Scientist: The target is a bacterial DUF6883 domain-containing protein.

Target sequence: MELPNAGSAIVTTDKLRAYLLSDAHPVGQYKALFFKNLGYDEADADILRQDLLNIAAEQEISDSQQSAYGTKYIVDGPVRTPSGNEVSIRTVWIVESGTSEPRLVTAYPI

Starting minibinder: SEKEEEVERLARELFPRAKEILELLGVEVDDEVLMNLIKDILRSFLMGRITKEFVKRLAEIKKKYGPYVLFVAYDTVYDGLEEYQ

Structure prediction before any mutation:
């Protein structure tokens, strides 16, 4: 089963900057180090965005959870990172109540 | 203060959102630890409060509970503040 409306999935540029570039915040630094070790830096924000959207479009849902805020979906998939490695990324998406477009909640390598 | 009252209000709103995500991911953390982490992250954004003690607590949480508690709490606060503003 694919993520509903995967072709309309949303990943914001500000969210990606928080993953890659938030070197001024101590929690953000941990996240930035995670993605930097995979080969992503600030210049790769658009690449990371496309890689996450490709996971949403190409992979099956591994789990879902309904709540008062909407339905959350786990979608895991491979990416080929800018360093040339292949890694698995776990992504979490939400389709908020009253909306149709999945929005990225979080992502991390597994 | 007015900023601390806002921290308390937003933390109460954001805590269940972070907890839901952590439960979906199968990541365990004590509720008091998660609540205090969310408050500290909120203080860092709303008040600019980033102390050596805060950094030390982050390292301790990461060691005991893993990095994903930190990531979920950070993402939840970041998204919540984006919606507020």

All structures and outcomes here are computational predictions, judged at the binding interface, rather than measurements.

The binder's Asp79, on helix 4, forms salt bridges with the target's Lys15 and Arg103. Should Asp79→Lys be considered a downgrade from the starting design?

Colleague: Yes, a large predicted downgrade. The variant cannot be placed reliably on the target, so its contacts are unknown. Putting a positive charge beside two positive side chains probably turns attraction into repulsion. The starting design remains the parent sequence, the one we build on.

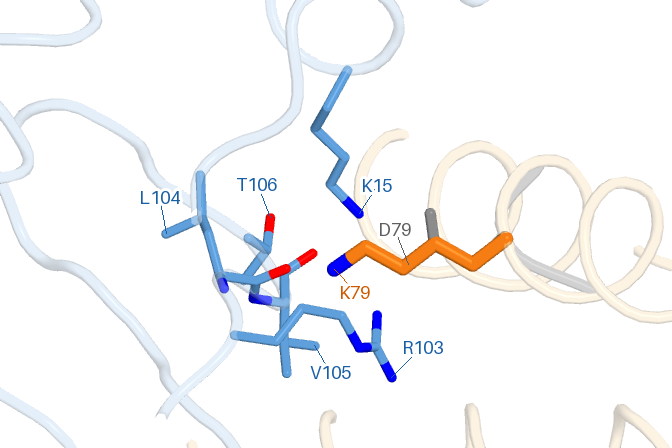
Asp79→Lys laid onto the parent's pose, with the old side chain gray, the new one orange, and target residues, including Lys15 and Arg103, blue. Dashes in these pictures mark polar contacts in a single prediction; a bond that most other predictions lack is treated as absent in the text.

Scientist: On the same helix, Leu70 rests against the target's Tyr30, while Asp75 touches target Tyr19, pairs with Lys31 and hydrogen-bonds to Thr106. What is the expected outcome of Leu70→Trp with Asp75→Tyr?

Colleague: Binding is likely much impaired, and no dependable bound arrangement emerges. Two bulky rings may crowd the interface, and tyrosine cannot replace the aspartate's charge, but the two effects cannot be separated here. Neither substitution is kept.

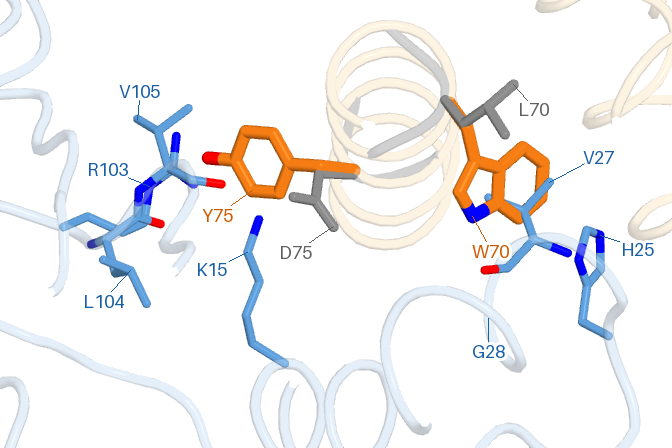
Leu70→Trp and Asp75→Tyr laid onto the parent's pose, with target residues including Lys15, His25 and Val27.

Scientist: The binder's Ile21, on helix 1, contacts target Lys72 and Val105, and its Val55, on helix 3, contacts target Pro26. Does combining Ile21→Thr and Val55→Leu lose or gain affinity?

Colleague: It gains predicted affinity. Thr21 hydrogen-bonds to the target's Lys72, as does the backbone of binder Arg17, while Leu55 stays against Pro26. The binder's Pro16 and Leu25 also reach target Tyr69 and Arg90, respectively. A polar partner may suit the lysine better, though either substitution could be responsible. Both enter the parent sequence.

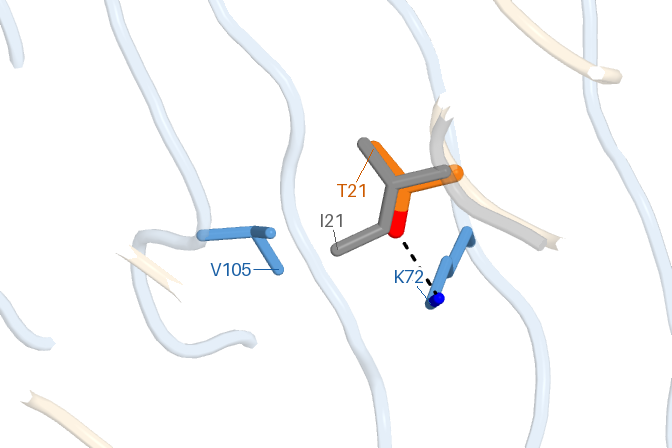
Ile21→Thr beside the target's Lys72 and Val105.

Scientist: Leu24, on binder helix 1, nestles among the target's Asp63, Ser64, Gln65, Lys72 and Ile74. Is binding lower or higher after Leu24→Tyr?

Colleague: Lower, in the prediction. Tyrosine keeps those neighbors and adds hydrogen bonds to the backbone of Asp63 and Ser64, but the contacts just gained by binder Pro16, Arg17 and Leu25 disappear. Accommodating the larger ring may shift the helix, costing more than the new bonds return. Leucine stays.

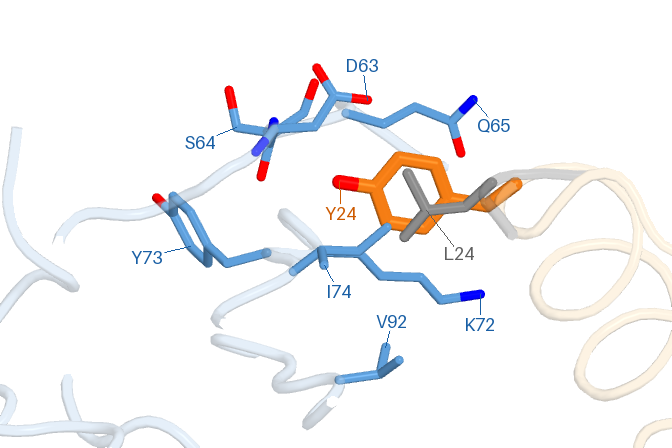
Leu24→Tyr among target residues including Asp63, Ser64, Gln65 and Ile74.

Scientist: Nearby, the binder's Glu20 forms a salt bridge with target Lys72, touches Tyr69, and hydrogen-bonds to Ser67 and, through its backbone, Gln65. Is Glu20→Asp a downgrade?

Colleague: No, it is predicted to be essentially a lateral move. The shorter acid retains only the backbone bond, while binder Leu25 picks up target Tyr108. The glutamate's contacts may be worth less than they appear, or the new packing may compensate. The parent sequence keeps Glu20.

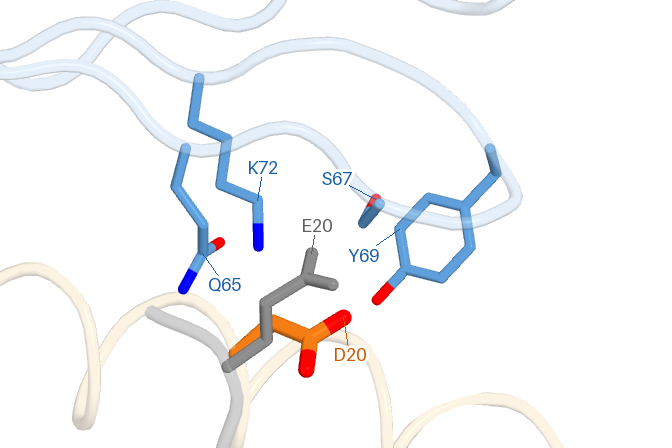
Glu20→Asp with the target's Gln65, Ser67, Tyr69 and Lys72.

Scientist: Back on helix 4, Asp75 lies against target Tyr19 and Thr106, hydrogen-bonding to the latter and pairing with Lys31. What should we expect from Asp75→Leu?

Colleague: Binding is likely far weaker than the parent's. Leucine touches all three residues but makes neither the salt bridge nor the hydrogen bond. Binder Asp79 gains a bond to target Tyr19, while binder Glu20 leaves target Tyr69. Because leucine roughly resembles aspartate in shape, the site seems to need polar chemistry as well as fit. Asp75 stays.

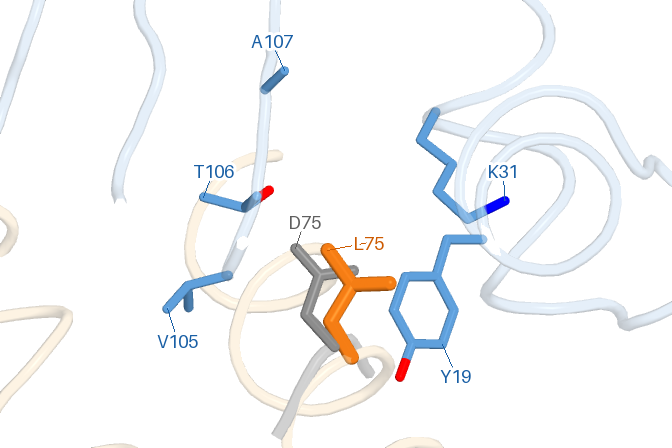
Asp75→Leu near the target's Tyr19, Lys31 and Thr106.

Scientist: Take the binder's Leu24, lying by target Gln65 and Lys72, together with its Asp75, paired with target Lys31. Does Leu24→Lys plus Asp75→Arg lose or gain affinity?

Colleague: It loses a great deal of predicted affinity, and its position on the target is too uncertain to read contacts from. Each substitution brings a positive charge toward a target lysine, so repulsion is plausible at either site. Both are dropped.

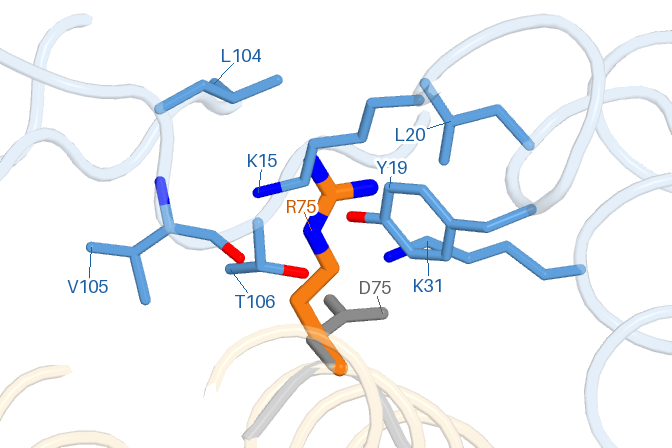
Asp75→Arg laid onto the parent's pose, near the target's Lys15, Tyr19, Lys31 and Thr106.

Scientist: Ala59, on binder helix 3, has no consistent contact with the target. Is binding lower or higher after Ala59→Glu?

Colleague: Higher, as modelled. The glutamate has no lasting target partner either, so the contacts do not explain the improvement. Glu59 joins the parent sequence.

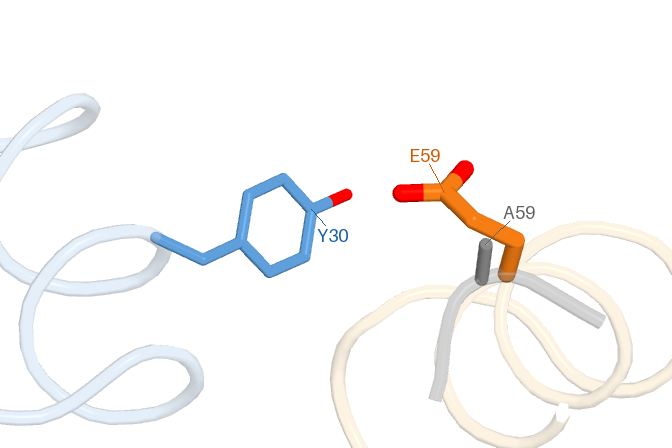
Ala59→Glu with the target's Tyr30.

Scientist: The binder's Leu24 still sits against target Asp63, Ser64, Gln65, Lys72 and Ile74. Would Leu24→Ser count as a downgrade?

Colleague: Yes, the predicted drop is large. Serine hydrogen-bonds to Gln65 but gives up the leucine's packing. Contacts shift elsewhere too, including a new bond from binder Glu59 to target Tyr30, without rescuing the variant. Together with the tyrosine result, this suggests that the site prefers a medium-sized hydrophobic side chain. We keep Leu24.

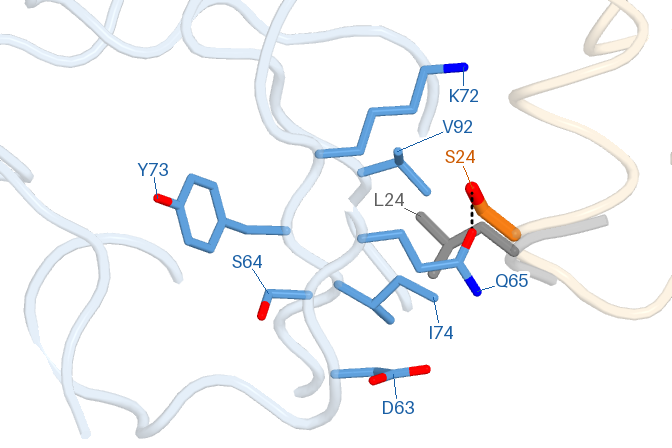
Leu24→Ser among target residues including Gln65, Lys72 and Ile74.

Scientist: On helix 4, Asp75 pairs with target Lys31, and Asp79 with target Lys15 and Arg103. What is the expected outcome of Asp75→Thr with Asp79→Thr?

Colleague: Likely severely impaired binding. Thr75 only grazes the target's Tyr19, Lys31, Val105 and Thr106, and Thr79 finds no regular partner. Their individual shares are unclear, but neutral hydroxyls appear to be poor substitutes for acids on this positive surface. Both aspartates remain.

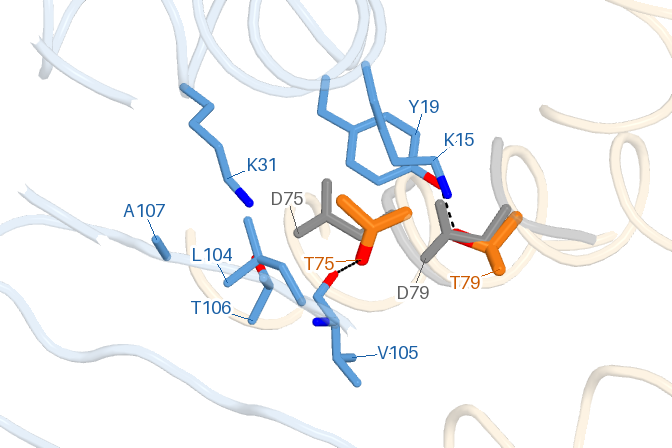
Asp75→Thr and Asp79→Thr with target residues including Lys15, Tyr19, Lys31 and Thr106.

Scientist: Phe45, on binder helix 2, leans on the target's His25. Does Phe45→Glu lose or gain affinity?

Colleague: Neither, by the prediction. Glutamate hydrogen-bonds to His25, perhaps an even trade for the ring contact. Elsewhere, binder Ile41 and Phe54 gain contact with target Val27 and binder Asp75 pairs with target Lys15, while binder Pro67 loses target Tyr30 and Phe34. The parent sequence is unchanged.

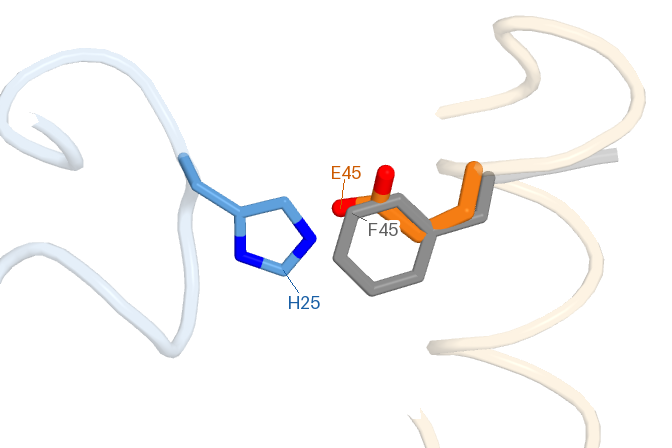
Phe45→Glu beside the target's His25.

Scientist: The binder's Thr21 hydrogen-bonds to target Lys72, and its Leu70 touches target Tyr30. Is binding lower or higher after Thr21→Asn with Leu70→Arg?

Colleague: Predicted binding is much lower, with no trustworthy placement of the binder. Asparagine may not reproduce the threonine's bonding geometry, or arginine may fit poorly where leucine met the aromatic ring. The pair does not tell us which, and neither is carried forward.

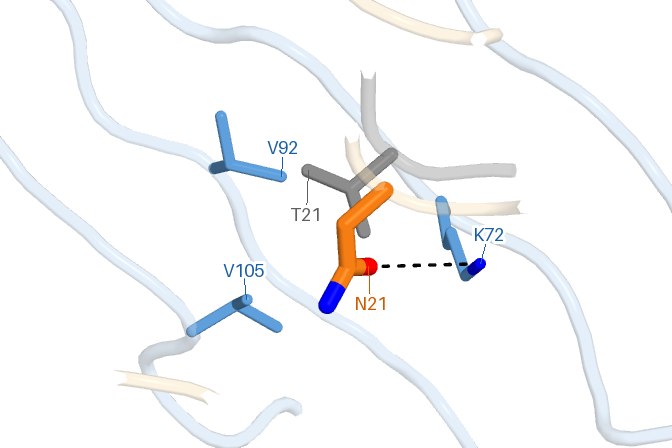
Thr21→Asn with the target's Lys72, Val92 and Val105.

Scientist: Glu23, on binder helix 1, only brushes the target's Gln65. Should Glu23→Ile be considered a downgrade?

Colleague: No, the computed result is about level. Isoleucine brushes Gln65 just as lightly, and farther away binder Asp75 adds a hydrogen bond to target Tyr19. Position 23 is probably too peripheral for this change in chemistry to matter. Glu23 stays.

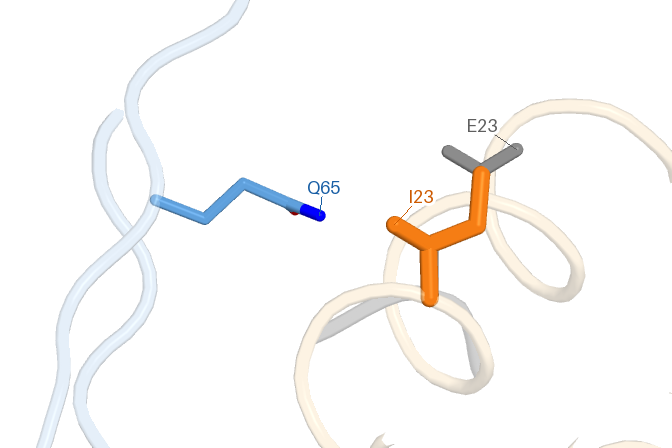
Glu23→Ile beside the target's Gln65.

Scientist: Glu83, on binder helix 4, forms a salt bridge with target Arg103 but sits near the similarly charged target Glu96. How is Glu83→Arg expected to fare?

Colleague: Binding is likely improved over the parent's. The relationships reverse: Arg83 pairs with Glu96 and now has Arg103 as its like-charged neighbor. The long arginine may strike a better balance between attraction and repulsion. It goes into the parent sequence.

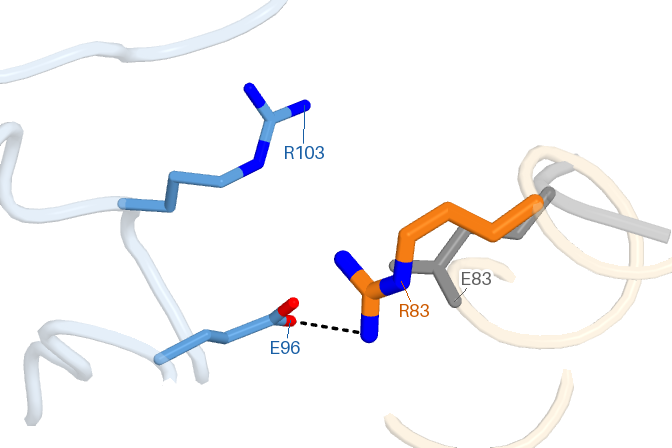
Glu83→Arg with the target's Glu96 and Arg103.

Scientist: Ser44, on binder helix 2, hydrogen-bonds to the target's His25. Does Ser44→Gly lose or gain affinity?

Colleague: It is predicted to gain affinity. Glycine hardly contacts His25, but the backbone of binder Ile41 now hydrogen-bonds to that histidine. Ile41 also meets target Val27, and binder Phe54 meets target Pro26. Removing the side chain may let this part of the target settle closer, outweighing glycine's usual cost in a helix. Gly44 is carried forward.

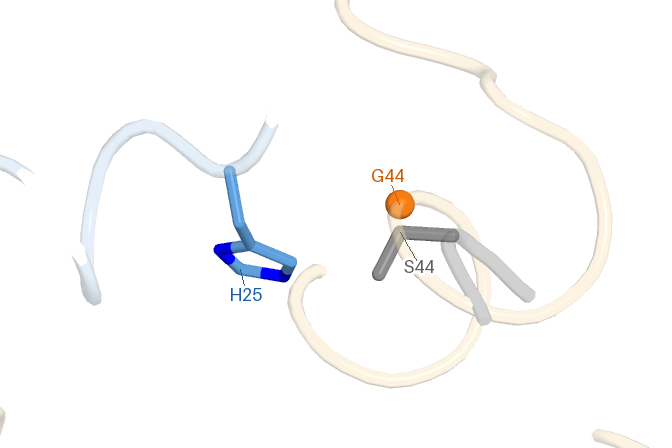
Ser44→Gly beside the target's His25.

Scientist: Leu25, on binder helix 1, fits against the target's Ile74, Arg90 and Val92. Is binding lower or higher after Leu25→Met?

Colleague: Far lower, as computed. Methionine leaves all three and touches target Tyr108 instead. Both side chains are hydrophobic, so the likely difference is shape: branched leucine may fill this patch in a way that flexible, unbranched methionine does not. Leu25 is retained.

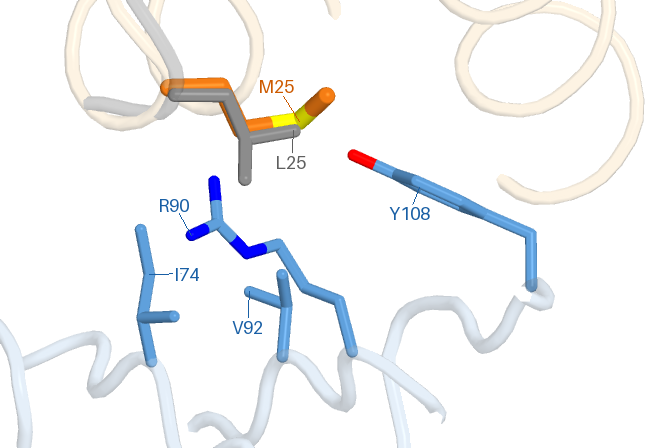
Leu25→Met with the target's Ile74, Arg90, Val92 and Tyr108.

Scientist: The binder's Arg83 holds its salt bridge to target Glu96. Is Arg83→Gln a downgrade from the parent sequence?

Colleague: No, predicted binding is essentially the same, although glutamine only skims Glu96. That suggests the earlier gain at this position owed more to removing the acid near Glu96 than to making a salt bridge. The parent keeps Arg83.

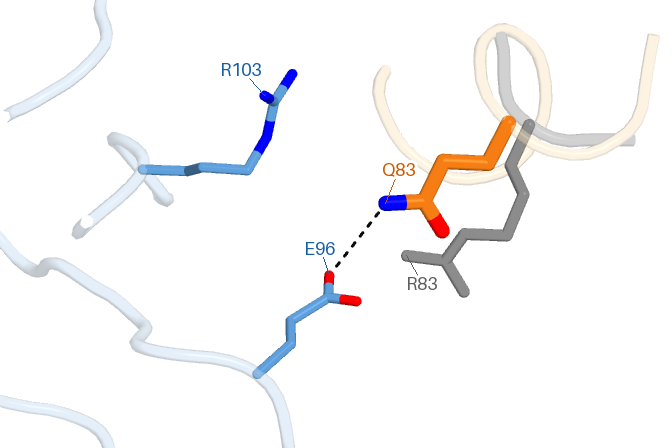
Arg83→Gln with the target's Glu96 and Arg103.

Scientist: Ile41, on binder helix 2, contacts target His25 and Val27, with its backbone bonded to the histidine. What is the expected outcome of Ile41→Trp?

Colleague: Binding is likely greatly impaired. Tryptophan keeps Val27 but loses His25. Binder Phe54 also parts from target Val27, and binder Pro67 from target Tyr30 and Phe34, despite new contacts farther along helix 4. The large ring probably pushes the surfaces apart locally. Ile41 stays.

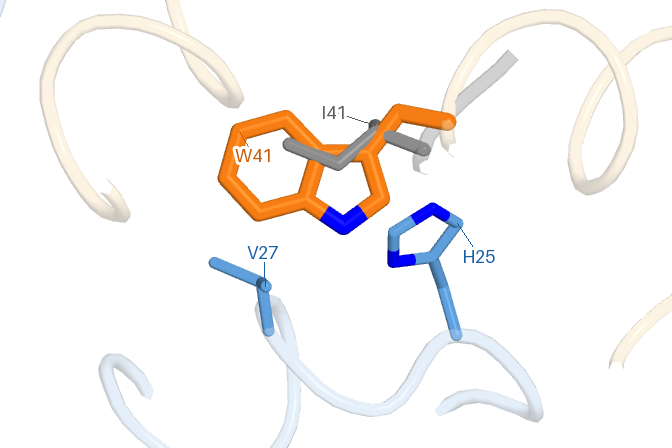
Ile41→Trp beside the target's His25 and Val27.

Scientist: Which design comes out best overall?

Colleague: The one carrying Ile21→Thr, Ser44→Gly, Val55→Leu, Ala59→Glu and Glu83→Arg. It is predicted to bind far better than the starting design, and its interface is modelled with confidence.

Final sequence: SEKEEEVERLARELFPRAKETLELLGVEVDDEVLMNLIKDILRGFLMGRITKEFLKRLEEIKKKYGPYVLFVAYDTVYDGLERYQ

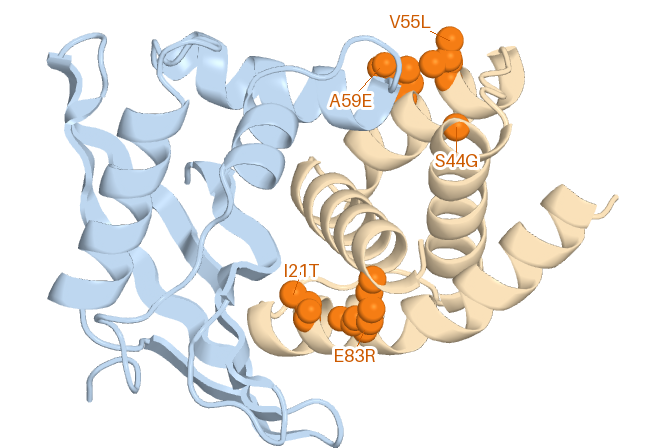
The whole final complex, with the target pale blue, the binder pale orange, and side chains that differ from the start as orange spheres.

Scientist: So what does this target want from a binder?

Colleague: On helix 4, the predictions favor aspartates at 75 and 79, facing the target's Lys31 and Lys15. Every variant that removes either acid fares far worse. Position 83, near target Glu96, instead favors arginine over glutamate, with glutamine doing about as well as arginine.

On helix 1, they favor leucines at 24 and 25 around the target's Ile74. Threonine at 21 is supported only together with leucine at 55 on helix 3. Around the target's His25, Pro26 and Val27, they favor a close fit, with binder Ile41 and Gly44. Glutamate at 59 helps for no visible reason, while positions 20, 23 and 45 each tolerate the one replacement tried. The binder's Phe71 and Tyr74 make broad aromatic contacts, though no variant tests them.

The changes to avoid are neutralizing or reversing the two aspartates, putting a bulky ring at 41, and trading well-fitted leucine packing for a different shape or an extra hydrogen bond.